Reading an antibody interface on a SpoOB domain protein

The starting design is an antibody Fv whose heavy chain (HC) and light chain (LC) lie across the β-strands of a SpoOB alpha-helical domain-containing protein from Planococcaceae.

Target: MSKHQSLNVNEVLRFANHDFMNQLQLIKMNLDLGRLEEAKNAVEHTAEQCKTFFSINKMGLPKTIDWIHTLEWRYPSIHVKVETNIDEKINQEADNVVCDYLEGAILHIYEALDPFVDQQLSLQIYASNQQFEIEFHLIGHWSQKEHYHILKHPFIMNEEISFTQNEWHMIITKKEGI

Starting design: VH: EVQLQESGPSLVKPSQTLSLTCSVTGDSVSDNGWSWIRKFPGNKLEYMGYIDVGGSTHYHPSLKSRISITRDTSKNQYYLQLNSVTTEDTATYYCARRFLDYWGQGTSVTVSS VL: DIVLTQSPATLSVTPGDSVSLSCRASQSVSFLLHWYQQKSHESPRLLIKYAEYRESGIPSRFSGSGSGTDFTLSINSVETEDFGMYFCQQSKTRHRTFGGGTKLEIK

The predicted pose of the binder on its target:
Amino acid sequence: MSKHQSLNVNEVLRFANHDFMNQLQLIKMNLDLGRLEEAKNAVEHTAEQCKTFFSINKMGLPKTIDWIHTLEWRYPSIHVKVETNIDEKINQEADNVVCDYLEGAILHIYEALDPFVDQQLSLQIYASNQQFEIEFHLIGHWSQKEHYHILKHPFIMNEEISFTQNEWHMIITKKEGI
Amino acid sequence: EVQLQESGPSLVKPSQTLSLTCSVTGDSVSDNGWSWIRKFPGNKLEYMGYIDVGGSTHYHPSLKSRISITRDTSKNQYYLQLNSVTTEDTATYYCARRFLDYWGQGTSVTVSS
Amino acid sequence: DIVLTQSPATLSVTPGDSVSLSCRASQSVSFLLHWYQQKSHESPRLLIKYAEYRESGIPSRFSGSGSGTDFTLSINSVETEDFGMYFCQQSKTRHRTFGGGTKLEIK
């Protein structure tokens, strides 16, 4: 945990400001080159990232929310993309187990990632109709061959869709009938 | 190797219920999510819905009042029921694993008097 | 619903040609676009996931690109087994939608 532990407020502010400055420089560069449509697209991309930020916060899981927002800064070898369809808060009893399971998943694979291959993690988060689903999909290349452990919890479960040396696809969801 | 096979009637009368079965081999129905897709004349594909690993169902909004997807883990099968069919439900129906990586062969269903 | 518009509707080519198939979404689907092939009398087969990642066992002559609303499937040096229908599909929403398809046929 010490190598990839929580960021303090000053570290968060530095990372967030650096990312924001990069977006501003991209917009300015396109404007300087007379590329107005590309500049507009960069503005729209930045606005979409802000909407995703607010949408993630709707899930109501403070520890997991913080984990998602800081993930790419704590694990820079993974490019992280997040999409959401969140209409309601997830039961807060899920927070610690979901967050800890996701952190463990990253730690299971991180040191085995091939440094010469792009590693992309897609997180899709659904919460509606008293149900939720977090889809974890990592695409790239790694040397790890052992499957990650099955989530053991009274009302949260996982489903492994695939695990190969190029693809790890799994779902975390609420058990039916609970 | 995961294999899926649709079965059911090829002809259904309007206002009746269309009932299809998907038989799964090479995977357990309880270990994954499973979906139904249909292809209309003219090659238009429609994702009808799925049942997830936990047994919860998720349907296309336009079908939500008429569709039911269920499973029987002891038979390793899952099912489609589509109520109150019309000629517009004439299509080839496919079962597929939830993330559409494995598909059945498809079964042609005509809705006609 | 997110509408996916594929163009052209039909593409007539000679084996050995290289081609590009277009898929345009009515709103951003980010990277959540996938490509399927359906040959005559067969079920659809997943080719490309998340815009650019080939499914296992898919030949390297297939490649995908794009993000947001504009996506392209490219086939470098078309082979006779490549003729058939090609569909794009988005997974941003839980009720997936498909494009209308592009028919790749021999000239």

Numbering runs sequentially along each chain, and residues without an HC or LC label belong to the target. In CDR-H3, HC Arg98 forms a salt bridge with Glu133, while HC Phe99 rests against Glu135, Ile161, His169 and Ile171. CDR-H1 and CDR-H2 meet the stretch around Glu159, and the LC loops reach from Lys81 and Glu83 across to Ile139.

All structures here are modeled, so every effect on binding is a prediction rather than a measurement. Each mutant is compared with the parent, the best design up to that point.

1. What happens on changing LC Lys49 to Leu and LC Arg96 to Asn? Result: The mutant is expected to reduce affinity sharply. Framework residue Lys49 forms a salt bridge with Glu167, which leucine cannot do, while Arg96 in CDR-L3 only grazes Tyr126. No reliable pose emerges. Losing positive charge against an acidic surface is a plausible cause, and the parent stays.

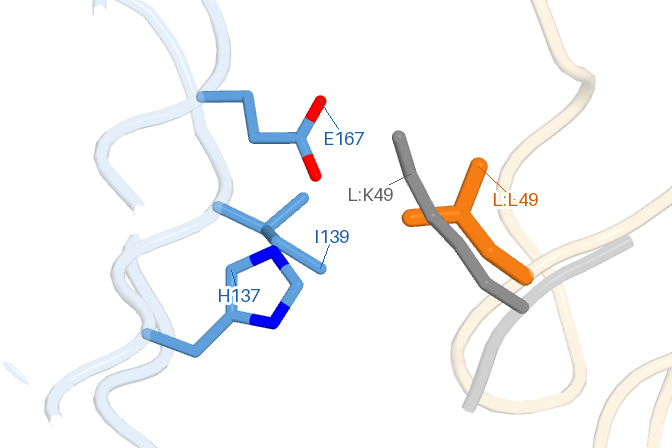
LC Lys49 to Leu, overlaid on the parent's pose near His137, Ile139 and Glu167, with the old side chain gray, the new one orange and target residues blue. Here and below, any dashes link polar atoms that lie close in one sampled model; the text counts only contacts that most of the models share.

2. How does HC Val53 to Asn fare alongside LC Lys92 to Tyr? Result: A large drop in affinity is expected. In the parent, Val53 in CDR-H2 lies against Met157 and Glu159, and the backbone of Lys92 in CDR-L3 hydrogen-bonds to Asn85. The mutant gives up a nonpolar side chain and a positive charge, and finds no dependable placement. Either loss could be responsible, so neither change is kept.

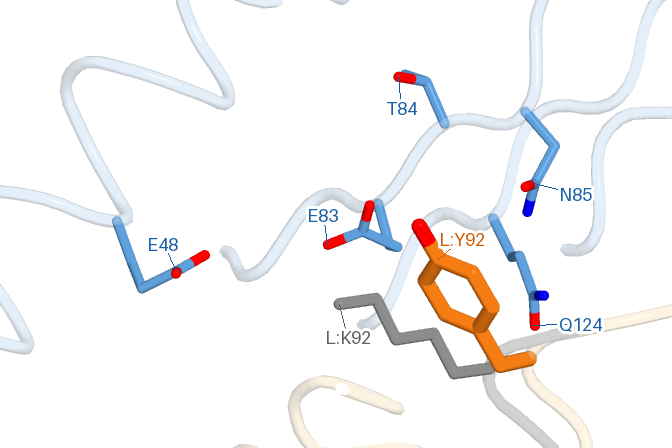
LC Lys92 to Tyr, with Glu83, Asn85 and Gln124.

3. What about HC Gly54 to Glu with LC Lys92 to Ala? Result: This pair is expected to reduce affinity greatly and is set aside. Gly54 in CDR-H2 brushes Met157 and Glu176, so glutamate there could meet a like charge, while alanine removes the charge of Lys92. Repulsion is only an inference, since the mutant's pose is uncertain.

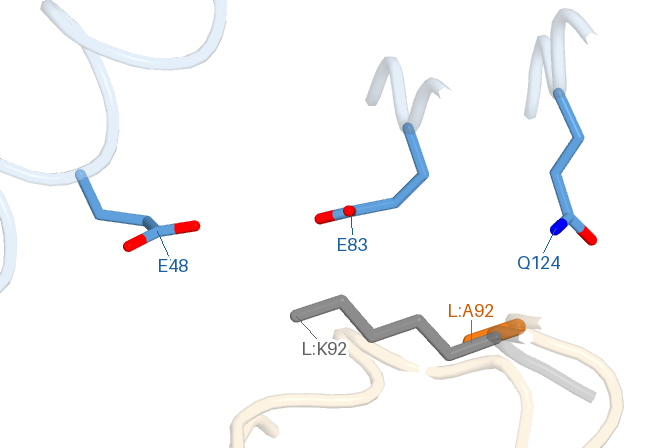
LC Lys92 to Ala, overlaid on the parent's pose near Glu48, Glu83 and Gln124.

4. Suppose we change HC Gly54 to Asn and LC Phe31 to Trp: what follows? Result: The mutant is expected to enhance affinity and becomes the parent. Asn54 hydrogen-bonds to the Lys174 backbone and leans on Glu176, using a neutral amide where glycine offers no side chain. In CDR-L1, the larger ring of Trp31 keeps phenylalanine's contacts with Lys81 and Ser122 and extends to Val82 and Glu83. Both plausibly help, although LC Tyr50 loses its hydrogen bond to His137.

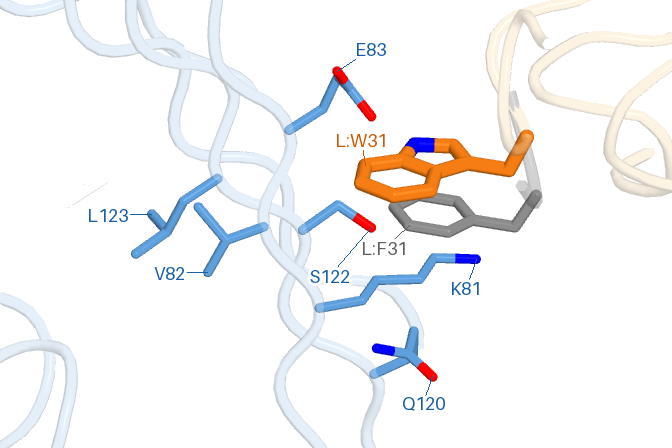
LC Phe31 to Trp, with Lys81, Val82, Glu83 and Ser122.

5. What do HC Gly33 to His and HC His58 to Tyr do together? Result: Affinity is expected to fall steeply, so the parent stands. His33 in CDR-H1 retains glycine's backbone bond to Glu159 and adds side-chain bonding and packing there. Tyr58 loses histidine's faint contact with Gln131. Nearby, the hydrogen bonds from HC Asn54 to Lys174 and HC Ser56 to Gln131 disappear, suggesting that the changes unsettle CDR-H2.

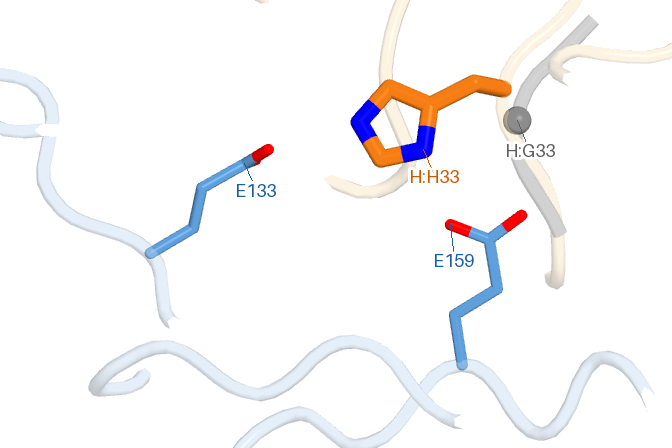
HC Gly33 to His, with Glu133 and Glu159.

6. Where do HC Asn54 to Tyr and LC Ser30 to His lead? Result: They are expected to reduce affinity severely and are dropped. Asn54 bonds to the Lys174 backbone, and Ser30 in CDR-L1 to Glu83. Rings may be too bulky to reproduce these short polar links, but the model offers no trustworthy pose to check.

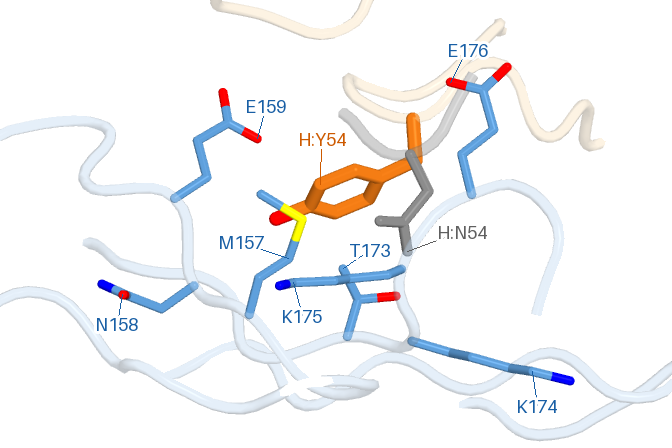
HC Asn54 to Tyr, with Met157, Lys174 and Glu176.

7. What is the effect of HC Asn32 to Gln plus HC Arg98 to Thr? Result: Much lower affinity is expected, and the parent remains. Asn32 in CDR-H1 rests on Glu159, and glutamine lengthens it modestly. Short, neutral threonine cannot replace the Arg98 salt bridge to Glu133. That seems the likelier cause, though the mutant cannot be placed with confidence.

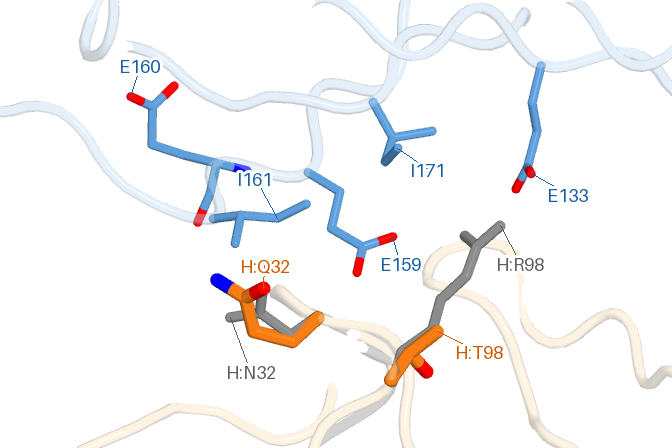
HC Asn32 to Gln and HC Arg98 to Thr, overlaid on the parent's pose near Glu133 and Glu159.

8. How about HC Arg97 to Tyr with HC Arg98 to Lys? Result: The mutant is expected to reduce affinity by a wide margin and is discarded. Tyr97 loses arginine's hydrogen bond to the Ile161 backbone and makes no lasting contact. Lys98 takes up that backbone bond but abandons Glu133. In this pairing, a positive charge at position 98 does not preserve the salt bridge.

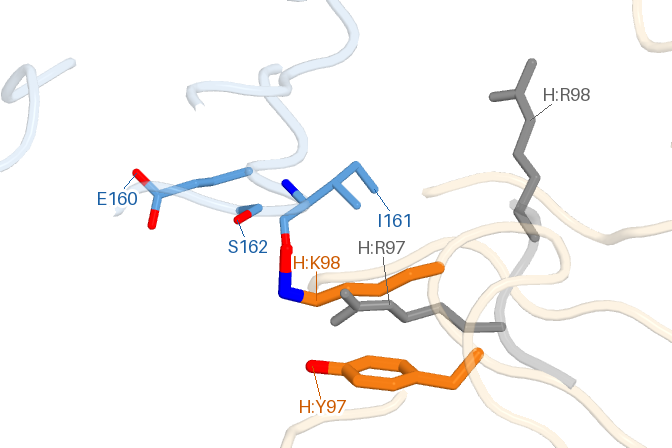
HC Arg97 to Tyr and HC Arg98 to Lys near Glu160, Ile161 and Ser162, with the parent overlaid on the mutant's pose.

9. What comes of HC Asn32 to Arg and HC Asp52 to Asn? Result: Together they are expected to enhance affinity, and both carry forward. Asp52 in CDR-H2 sits close to the like charge of Glu133, whereas Asn52 hydrogen-bonds to it, probably turning repulsion into attraction. Arg32 trades packing on Glu159 for a bond to the Glu160 backbone. Meanwhile HC Gly33 loses its bond to Glu159, and HC Asn54 replaces HC Ser56 as the partner of Gln131.

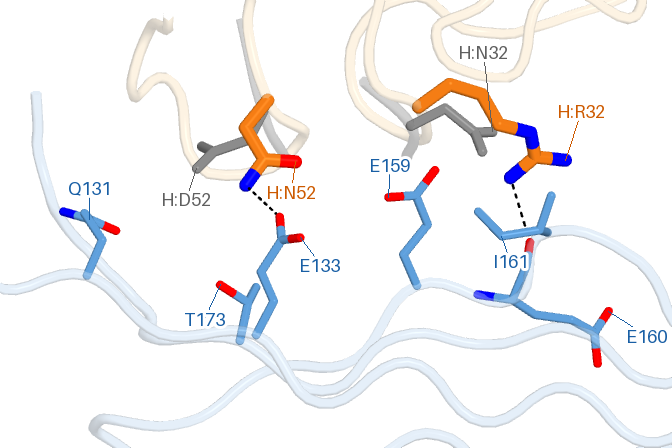
HC Asn32 to Arg and HC Asp52 to Asn, with Glu133, Glu159 and Glu160.

10. What if we change HC Ser56 to Gly and HC Phe99 to Thr? Result: Affinity is expected to stay about level, so the parent is retained. Position 56 in CDR-H2 is marginal with either residue. Thr99 holds only Ile161, giving up the ring's contacts with Glu135, His169 and Ile171. HC Arg32 and HC Gly33 gain contacts with Glu159, which may compensate.

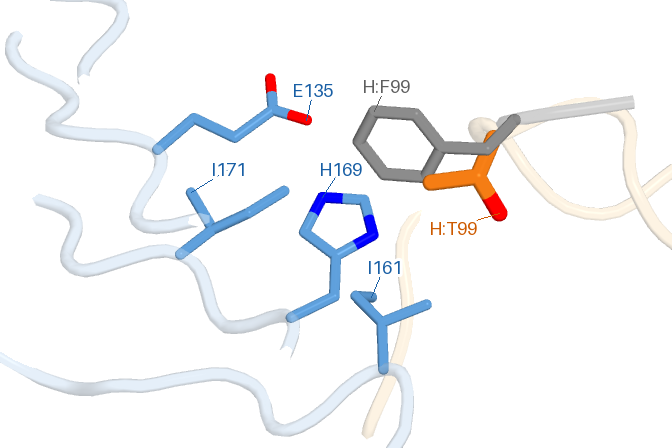
HC Phe99 to Thr, with Glu135, Ile161, His169 and Ile171.

11. How does the design respond to HC Arg32 to His and LC Tyr50 to Asn? Result: Enhanced affinity is expected, making this the new parent. His32 hydrogen-bonds to Glu159 instead of the Glu160 backbone. In CDR-L2, Asn50 bonds to His137, where tyrosine merely rests against it. The bonds from HC Gly33 to Glu159 and HC Arg97 to Ile161 also return. Shorter polar side chains may let the loops seat better, though the credit cannot be divided.

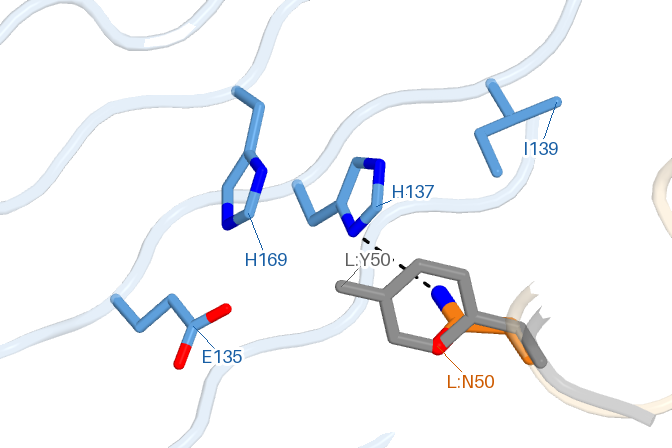
LC Tyr50 to Asn, with Glu135, His137, Ile139 and His169.

12. What should we expect from HC Gly33 to His with LC Ser91 to Lys? Result: The pair is expected to reduce affinity heavily and is not kept. His33 adds contacts with Glu159 and Ile171. Lys91 in CDR-L3 keeps serine's backbone bond to Gln124, bonds to Tyr126 and forms a salt bridge with Glu135. HC Val53 slips off Glu159, but the contacts, mostly gains, do not explain the outcome.

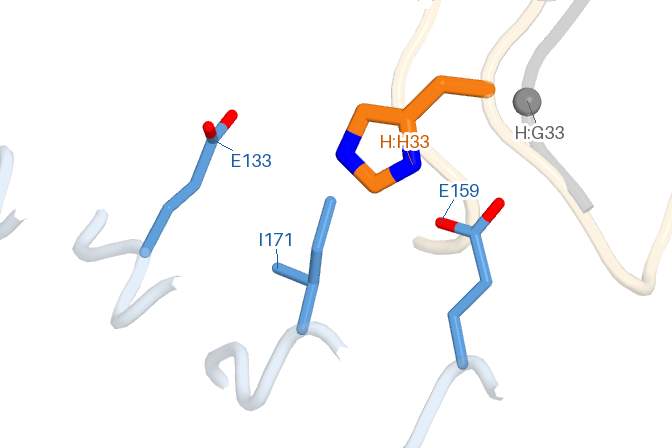
HC Gly33 to His, with Glu133, Glu159 and Ile171.

13. What happens with HC Asn52 to Asp and HC Phe99 to Trp? Result: Essentially unchanged affinity is expected, and the parent stays. Asp52 forfeits the hydrogen bond to Glu133. Trp99 keeps phenylalanine's packing, reaches Ile171 and bonds to Glu159. A loss and a gain may cancel, or neither may matter much.

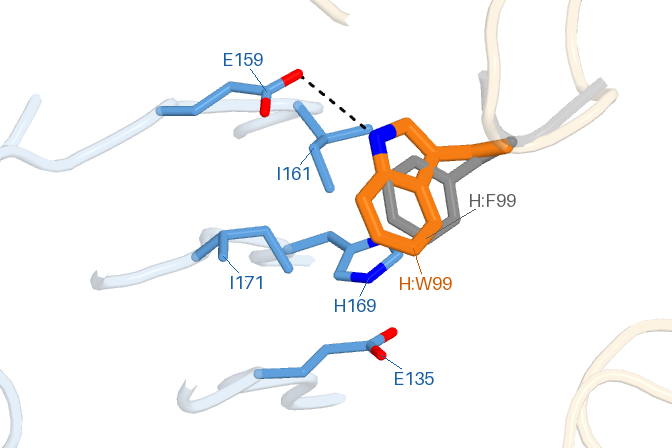
HC Phe99 to Trp, with Glu159, Ile161, His169 and Ile171.

14. How do HC Val53 to Asn and HC Arg98 to Val play out? Result: A major reduction in affinity is expected, leaving the parent in place. Asn53 stays on Met157 and exchanges Glu159 packing for hydrogen bonds to Thr173 and the Asn158 backbone. Val98 only skims Glu159. The new bonds apparently cannot offset the missing Glu133 salt bridge, though Asn53 may carry its own cost.

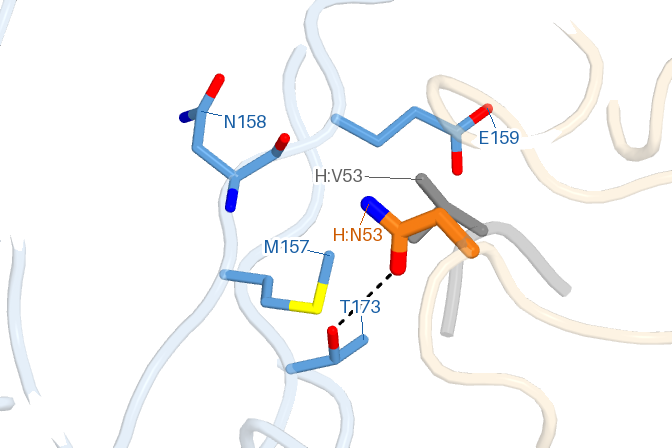
HC Val53 to Asn, with Met157, Asn158, Glu159 and Thr173.

15. What follows from HC Asn54 to Arg with HC Arg98 to Ala? Result: This mutant is expected to reduce affinity drastically and is not adopted. The binder shifts, with Arg54 pairing with Glu160 in place of asparagine's contacts to Gln131, Lys174 and Glu176. Ala98 no longer holds the target at all. A salt bridge elsewhere seems a poor substitute for these anchors.

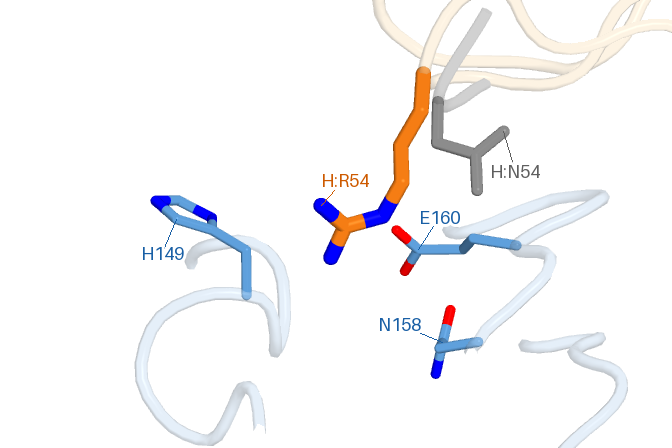
HC Asn54 to Arg near His149, Asn158 and Glu160, with the parent overlaid on the mutant's pose.

The best design is mutant 11, which carries HC His32, Asn52 and Asn54 with LC Trp31 and Asn50. Its modeled interface is confident, and it is expected to enhance affinity greatly over the start.

Final design: VH: EVQLQESGPSLVKPSQTLSLTCSVTGDSVSDHGWSWIRKFPGNKLEYMGYINVNGSTHYHPSLKSRISITRDTSKNQYYLQLNSVTTEDTATYYCARRFLDYWGQGTSVTVSS VL: DIVLTQSPATLSVTPGDSVSLSCRASQSVSWLLHWYQQKSHESPRLLIKNAEYRESGIPSRFSGSGSGTDFTLSINSVETEDFGMYFCQQSKTRHRTFGGGTKLEIK

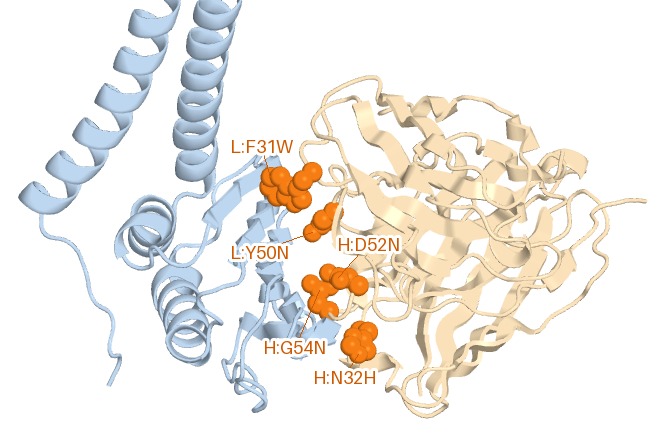
The final complex, with the target pale blue, the binder pale orange and side chains that differ from the start as orange spheres.

What does this target want? Since changes come in pairs, each preference is an inference. The predictions favor positive charges placed against its glutamates: HC Arg98 at Glu133, LC Lys49 at Glu167 and LC Lys92, which ends up paired with Glu83. Arg98 has the most support, as every mutant replacing it fares far worse.

Around these anchors they favor compact hydrogen-bonding side chains: HC His32 at Glu159, HC Asn52 at Glu133, HC Asn54 at Gln131 and Lys174, LC Ser30 at Glu83 and LC Asn50 at His137. Packing comes from a broad ring at LC 31, over Lys81 to Glu83, and from HC Val53 on Met157. HC 99 appears tolerant of both smaller and larger residues.

The predictions argue against stripping the positive charges, putting histidine in place of HC Gly33, or placing charged or bulky residues at HC 54. Extra contacts alone do not ensure higher predicted affinity.